Client: A serine of my target, an esterase from Neisseriaceae, meets the very tip of an 84-residue minibinder.

The target sequence is: MHLTNTITLNQKTFRVYRADNTPADAPLVLTFLQPHEADALAALLSDGLVLLSADESDWEHSFTPWPAPRVFKKAADFSGGAADYLAWLADVLSDIEGRLNLRPQWRGIAGYSLAGLFAAWCAYQKSPFEKIACISGSLWFDGWTDFAAANAMPKPPQRAYFSIGDTEKNSKNPRMAAVEDNMRFTENLWRGRGIQTAFALNSGSHFHQVPERLAAAVSYLTEAV

The starting binder is: MSREEIREELIEFFDEVEDLLEYKDFAGMQGNMREVEKVRDELAGYADKLEELLDDPEKAEIIDEILKDPRYAEVVKRLYKLQI

The two are predicted to dock like this:
């Protein structure tokens, strides 16, 4: 796959990756990557889908479902803007699909790090996403496991992929060190709700082979059910 | 160590972080994702060190002074964003 379009909406950039022969009803996967990360992911993916990458910079606001304290002493607090961001993304998807004459047979969302938390949270919302990938997702976020257990899903995703690096539990930050346990809890909870899930414990840190980890996730989402 | 010597060491620390961030951007622009990975792992060590430095009240005060400069405030913002 290669970059075919760059679209700017409300001063935010969306990069569209596909092959030249991609059908109008090909599935669409939304992700949130820097340009070079999106290029690297697109180079690893098989043809037959549309990869859409949003360049979101306000992570502490856009990717968090409710307010929570900062993790690092000089960082911004998390401000819980995810509901407004999701509503805006739904409008953006409709606009981009209309401009490009796309009618995806299904839509997925794949998020890395804090965007992985956002992707997982979307499963509990009225959203366009039927398939979810949470890759080193920030499931250490305050109140996540209680929220995930206590709330119903309006329309459970068909398929979900989870992965985490095997050293991430060794974080010196006690909140972040819970991430593997919380991810395993979330995956088990979703499987109990009838969602088809997979889990990968990857060798290495939060930063090891990120494009390859995302490519494995997207490949799982695109497998025939 | 004198307060000025401590400040000089902290400035060197932030200059190292800035250099690594710039190198990471360069490596990414060249498509060298293995090098981006290595630099991100190094930067995680700097984030841990910064949190440790901030536990010392004298160093935390000097860091607050340094971060009044927008250049260094941006360095810290970028460093922390990579971790979450």
């Amino acid at each position: 796959m290669h970059l075919t379009n760059t679209i700017t909406l409300n001063q935010k950039t969306f990069r569209v990756y596909r092959a030249d022969n991609t059908p109008a009803d090909a599935p669409l996967v939304l992700t949130f990557l820097q340009p070079h990360e999106a290029d690297a992911l697109a180079a690893l993916l098989s043809d037959g889908l549309v990869l859409l990458s949003a360049d979101e910079s306000d992570w502490e606001h856009s990717f968090t479902p409710w307010p929570a304290p900062r993790v690092f002493k000089k960082a911004a607090d998390f401000s819980g803007g995810a509901a407004d961001y999701l509503a805006w993304l739904a409008d953006v998807l409709s606009d981009i699909e209309g401009r490009l004459n796309l009618r995806p047979q299904w839509r997925g969302i794949a998020g890395y790090s804090l965007a992985g938390l956002f992707a997982a949270w979307c499963a509990y919302q009225k959203s366009p996403f039927e398939k979810i990938a949470c890759i080193s997702g920030s499931l250490w976020f305050d109140g996540w496991t209680d929220f995930a257990a206590a709330n119903a899903m309006p329309k459970p995703p068909q398929r979900a992929y989870f992965s985490i690096g095997d050293t991430e539990k060794n974080s010196k930050n006690p909140r972040m060190a819970a991430v593997e346990d919380n991810m395993r809890f979330t995956e088990n909870l979703w499987r109990g709700r009838g969602i088809q899930t997979a889990f990968a414990l990857n060798s290495g840190s939060h930063f090891h082979q990120v494009p390859e980890r995302l490519a494995a996730a997207v490949s799982y989402l695109t497998e025939a059910v | 160590m004198s307060r000025e010597e401590i400040r000089e060491e902290l400035i060197e620390f932030f200059d190292e972080v800035e250099d690594l961030l710039e190198y990471k951007d360069f490596a990414g622009m060249q498509g060298n994702m293995r090098e981006v990975e290595k630099v991100r792992d190094e930067l995680a060590g700097y984030a841990d060190k910064l949190e440790e430095l901030l536990d010392d009240p004298e160093k935390a005060e000097i860091i607050d002074e340094i971060l009044k400069d927008p250049r260094y405030a941006e360095v810290v913002k970028r460093l922390y964003k990579l971790q979450i």

Consultant: That is the target's S113, which hydrogen-bonds to the backbone of binder I84. Every structure and outcome here is computed, not measured.

Client: Is E to Q at position 51, with V to A at position 76, predicted to improve on the starting design?

Consultant: No, it is a large step backward. In helix 2, binder E51 packs against target F72 and K73 and hydrogen-bonds with K73, while V76 in helix 4 only grazes target K74. The variant docks differently, and neither new residue holds a contact. Losing the acid beside a lysine may matter, but the changes come together.

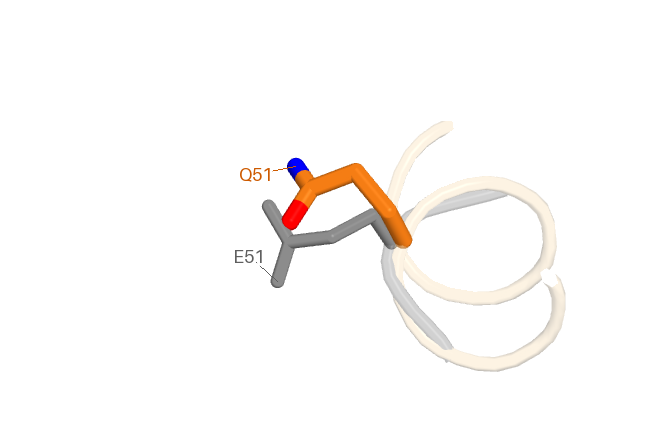
E to Q at position 51, with the old binder overlaid on the new pose and no target residue near enough to draw; close-ups show old side chains gray, new ones orange and target residues blue. Here and below, any dashes link polar atoms that lie close in one sampled model; the description keeps to bonds found in a majority of the models.

Client: What is your verdict on I to F at position 84: help, hindrance or neither?

Consultant: A predicted hindrance. The ring adds packing against target W59, F78 and L114, but gives up W140 and a backbone hydrogen bond with L114. It probably suits this hydrophobic pocket's shape less well.

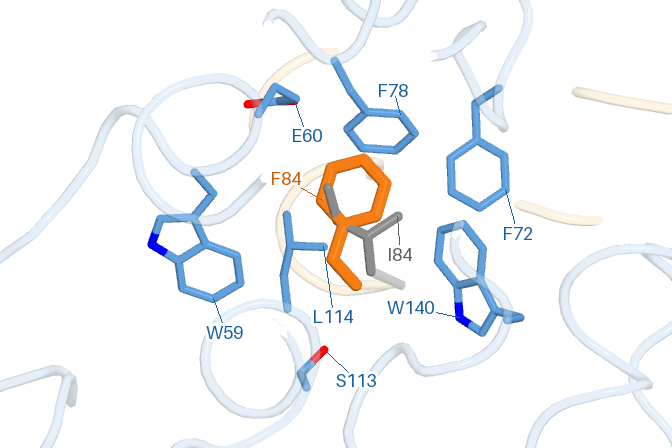
I to F at position 84, among target W59, F72, F78, L114 and W140.

Client: Do M to T at position 29 and E to M at position 51 make a weaker binder?

Consultant: Yes, far weaker in the prediction, with no reliable docking to inspect. M29 in helix 1 only brushes target H36, so I suspect the loss of the well-connected E51.

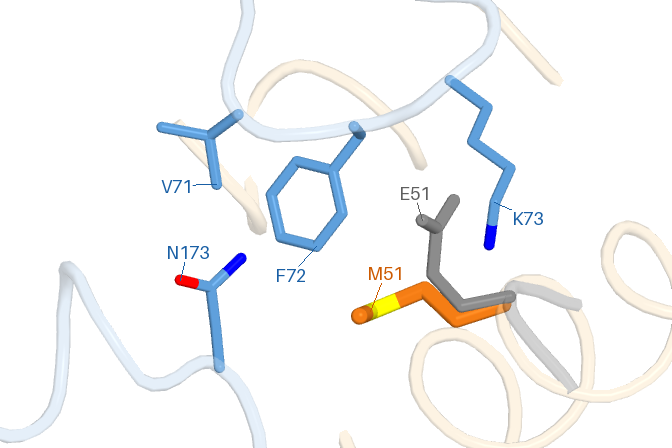
E to M at position 51, overlaid on the earlier pose near target F72 and K73.

Client: Does D to N at position 48, with K to T at position 81, strengthen binding?

Consultant: No, predicted binding gets much weaker. Binder D48 rests against target K172, which the uncharged N48 hardly reaches. In helix 4, T81 still packs against target W59 but lacks the lysine's hydrogen bond to the S57 backbone. Binder I84 also trades target F72 for L114. Neither change can be blamed alone.

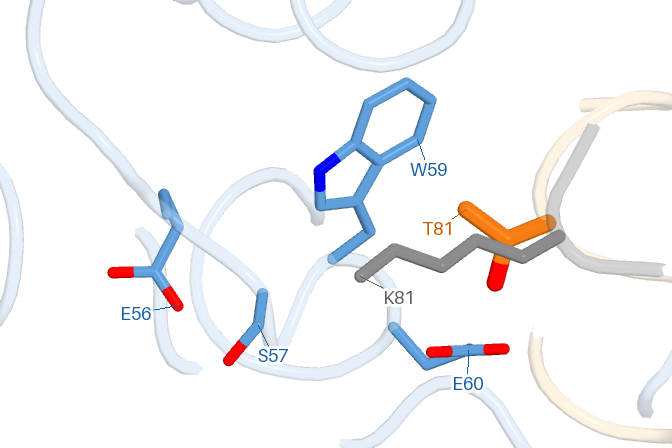
K to T at position 81, beside target S57, W59 and E60.

Client: If the working design acquires K to M at position 81 and L to Q at position 82, which way does binding move?

Consultant: Downward, by the prediction. M81 keeps target W59 and drops the S57 bond. Q82, like the leucine, just skims target H206 and F207. The contacts do not settle which change is costly.

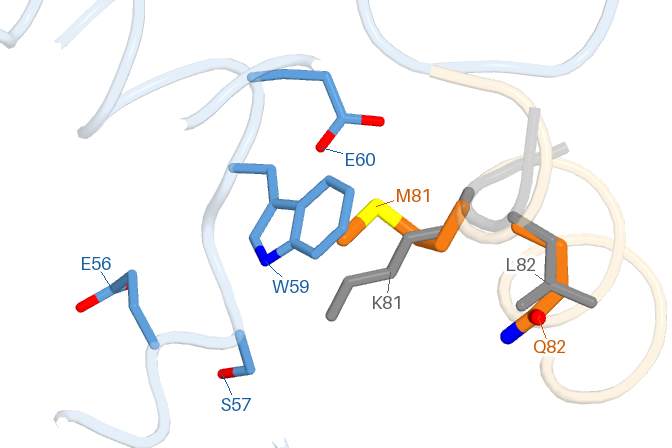
K to M at position 81 and L to Q at position 82, with target S57, W59 and E60.

Client: Is M to E at position 29 predicted to be an improvement?

Consultant: Yes, and it enters the working design. Both side chains only brush target H36, so local contacts do not explain the gain. Elsewhere, binder E37 picks up packing against target F207.

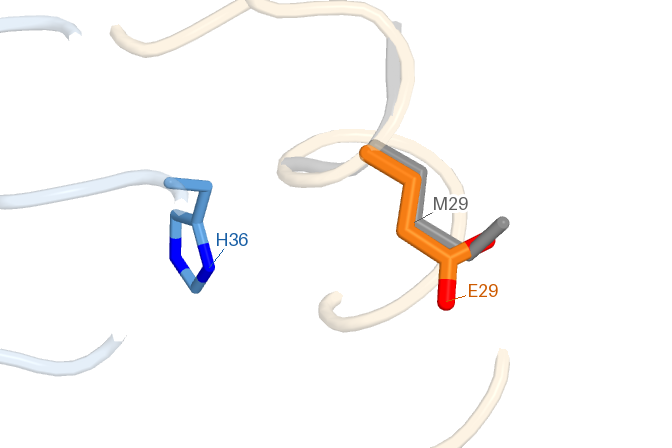
M to E at position 29, near target H36.

Client: How do you judge E to D at position 51 with K to R at position 81?

Consultant: A major hindrance, as modelled. R81 keeps the lysine's contacts and adds a salt bridge to target E60. D51 retains just a backbone hydrogen bond to target K73, losing the packing and the salt bridge E51 makes in the working design. The charge is unchanged, so the shorter reach may be the trouble.

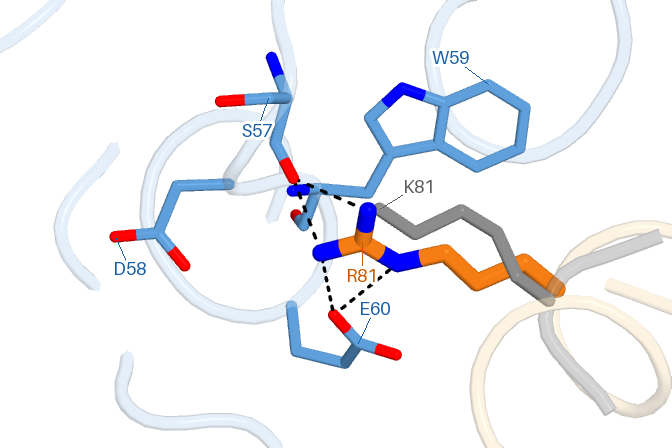
K to R at position 81, beside target S57, W59 and E60.

Client: Is the binder weaker with R to H at position 34 and E to L at position 37?

Consultant: Yes, predicted to be much weaker. In helix 2, binder E37 packs against target F207 and H208 and hydrogen-bonds to H208. Leucine cannot make that bond and touches V210 instead. H34 loses the arginine's faint contact with target Q209. Position 37 is the likelier cause, though it is not isolated.

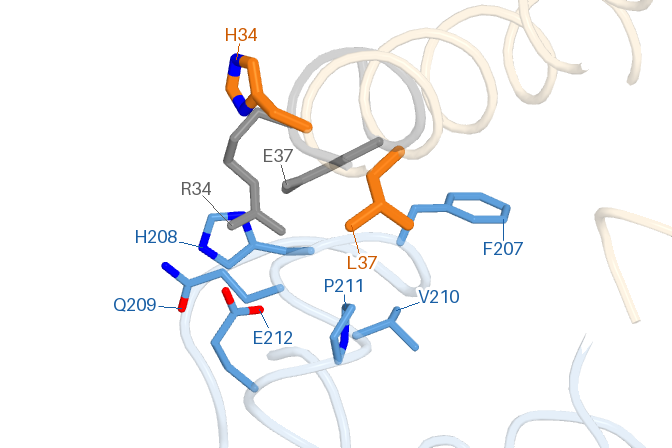
E to L at position 37 and R to H at position 34, along target F207 to E212.

Client: Do D to E at position 41 and K to L at position 81 strengthen binding?

Consultant: Yes, predicted binding strengthens, and both carry forward. The longer E41 in helix 2 keeps the hydrogen bond to target S205 and also reaches F207. L81 packs against target W59 without the S57 bond, so that bond appears dispensable. Binder I84 gains target F78 and loses E60, while binder D48 leaves target K172. The credit belongs to the pair.

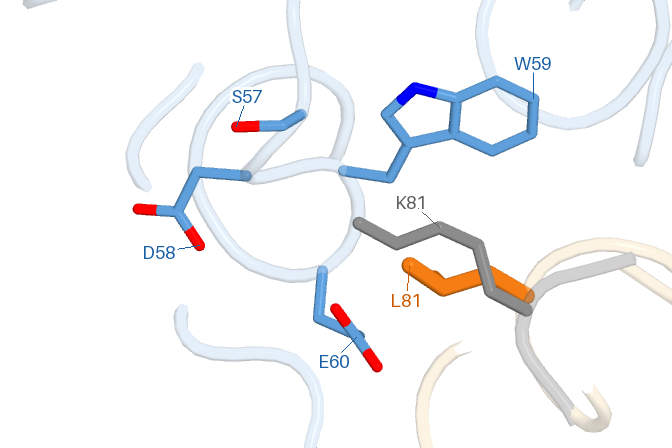
K to L at position 81, beside target S57, W59 and E60.

Client: Suppose the working design takes A to S at position 44. Where does binding go?

Consultant: It is predicted to stay about flat, so alanine remains. Both small side chains pack against target F207 from helix 2, and the hydroxyl finds no new partner.

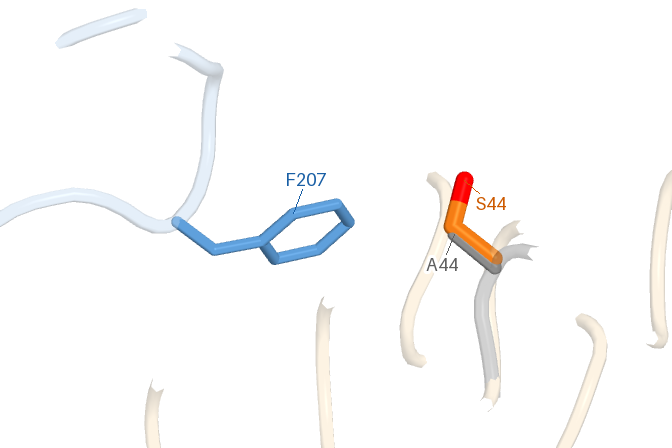
A to S at position 44, against target F207.

Client: Does E to K at position 51 improve on the working design?

Consultant: No, it is a large predicted setback, and no dependable pose emerges. A positive charge replaces the acid that contacts target F72 and K73, plausibly repelling that lysine. This single change shows how sensitive the position is.

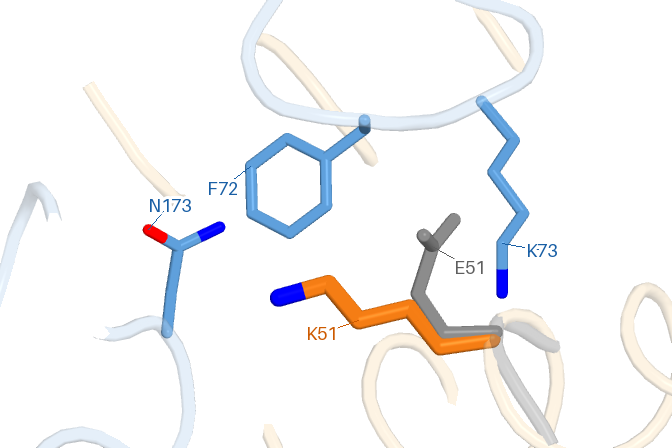
E to K at position 51, overlaid on the earlier pose near target F72 and K73.

Client: Is A to L at position 44 a help, a hindrance or neither?

Consultant: A severe predicted hindrance. L44 still packs against target F207, but binder L82 now meets that ring too, and binder I84 loses target F72. Since serine is tolerated, I infer that bulk here shifts the fit.

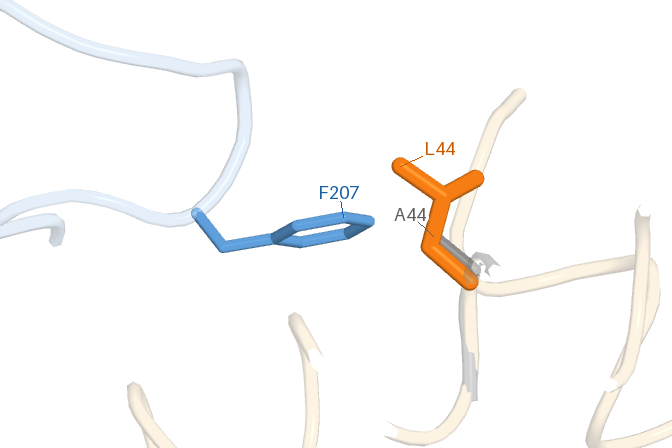
A to L at position 44, against target F207.

Client: Do F to K at position 26 and R to K at position 40 weaken the binder?

Consultant: No, it is predicted to be stronger, and both join the working design. Position 26 in helix 1 has no lasting target contact either way. In helix 2, K40 keeps the packing against target F207 and restores a salt bridge to target E37, which R40 makes in the starting design but not the working one. Binder D48 also regains target K172. The bridge may contribute, but the changes are not separated.

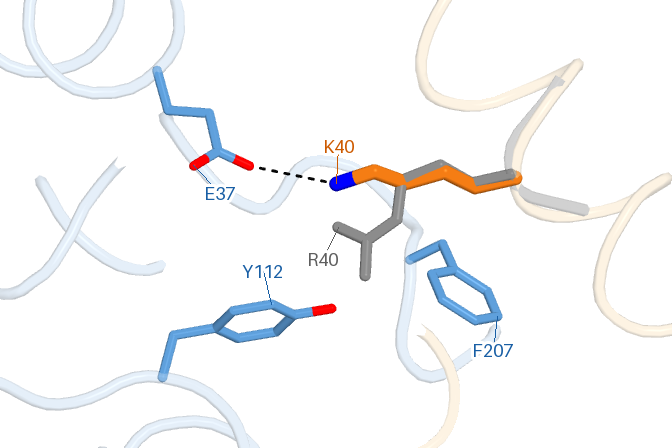
R to K at position 40, with target E37, Y112 and F207.

Client: Does I to S at position 84 strengthen binding?

Consultant: No, predicted binding weakens. Serine keeps the backbone hydrogen bonds to target S113 and S138 and still touches L114, but loses F72, F78, W140 and the backbone bond with L114. A small polar group probably leaves the pocket underfilled.

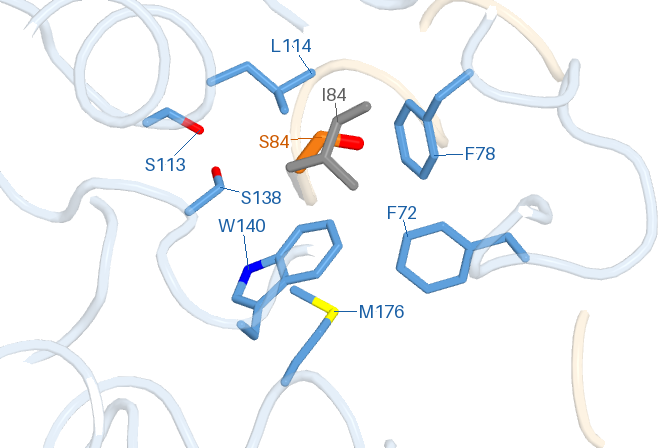
I to S at position 84, among target F72, F78, S113, L114, S138 and W140.

Client: If the working design acquires L to R at position 81, which way does binding move?

Consultant: Essentially nowhere in the prediction, so leucine stays. L81 packs against target W59 and E60, whereas R81 keeps W59, bonds to the S57 backbone and forms a salt bridge with E60. Binder I84 swaps target F78 for E60. Arginine's tolerance here suggests that D51 causes the earlier paired loss.

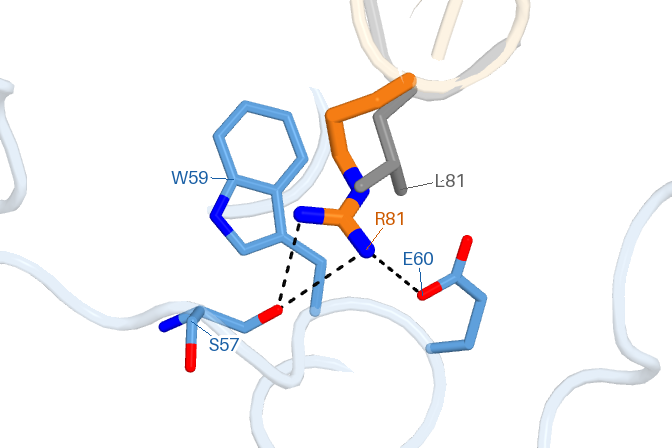
L to R at position 81, beside target S57, W59 and E60.

Client: Which design is best overall?

Consultant: The working design, carrying K26, E29, K40, E41 and L81. It is predicted to bind far better than the start, with a confidently modelled interface.

Its sequence is: MSREEIREELIEFFDEVEDLLEYKDKAGEQGNMREVEKVKEELAGYADKLEELLDDPEKAEIIDEILKDPRYAEVVKRLYLLQI

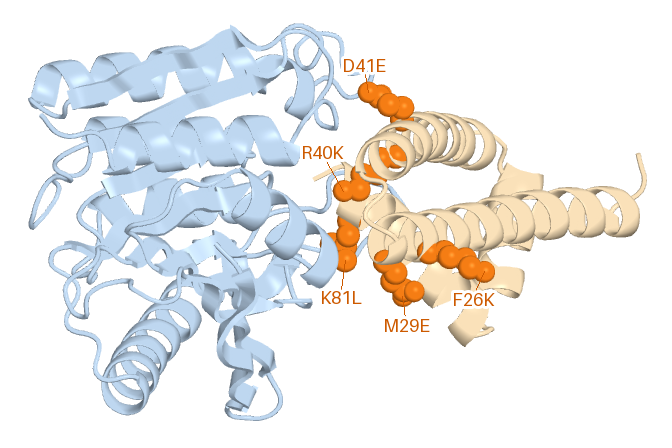
The final complex, with the target pale blue, the binder pale orange and side chains that differ from the start as orange spheres.

Client: What does this target want from a binder?

Consultant: The predictions favor glutamate at binder position 51, against target F72 and K73, with binder D55 and D64 pairing with target K73 and K74. At position 84 they favor isoleucine, whose branched hydrophobic side chain sits among target F72, F78, L114 and W140 while its backbone bonds to S113 and S138.

Around target F207, they favor a small residue at binder position 44. Binder E37, K40 and E41 also pack there while pairing with target H208, E37 and S205 respectively, though their support comes from paired changes. Position 81 accepts leucine or arginine against target W59, and glutamate is favored at position 29 for unclear reasons.

The predictions argue against reversing the charge at 51, and probably against shortening or neutralizing that side chain. They also disfavor bulk at 44, an aromatic or small polar residue at 84 and, more tentatively, a hydrophobic residue at 37.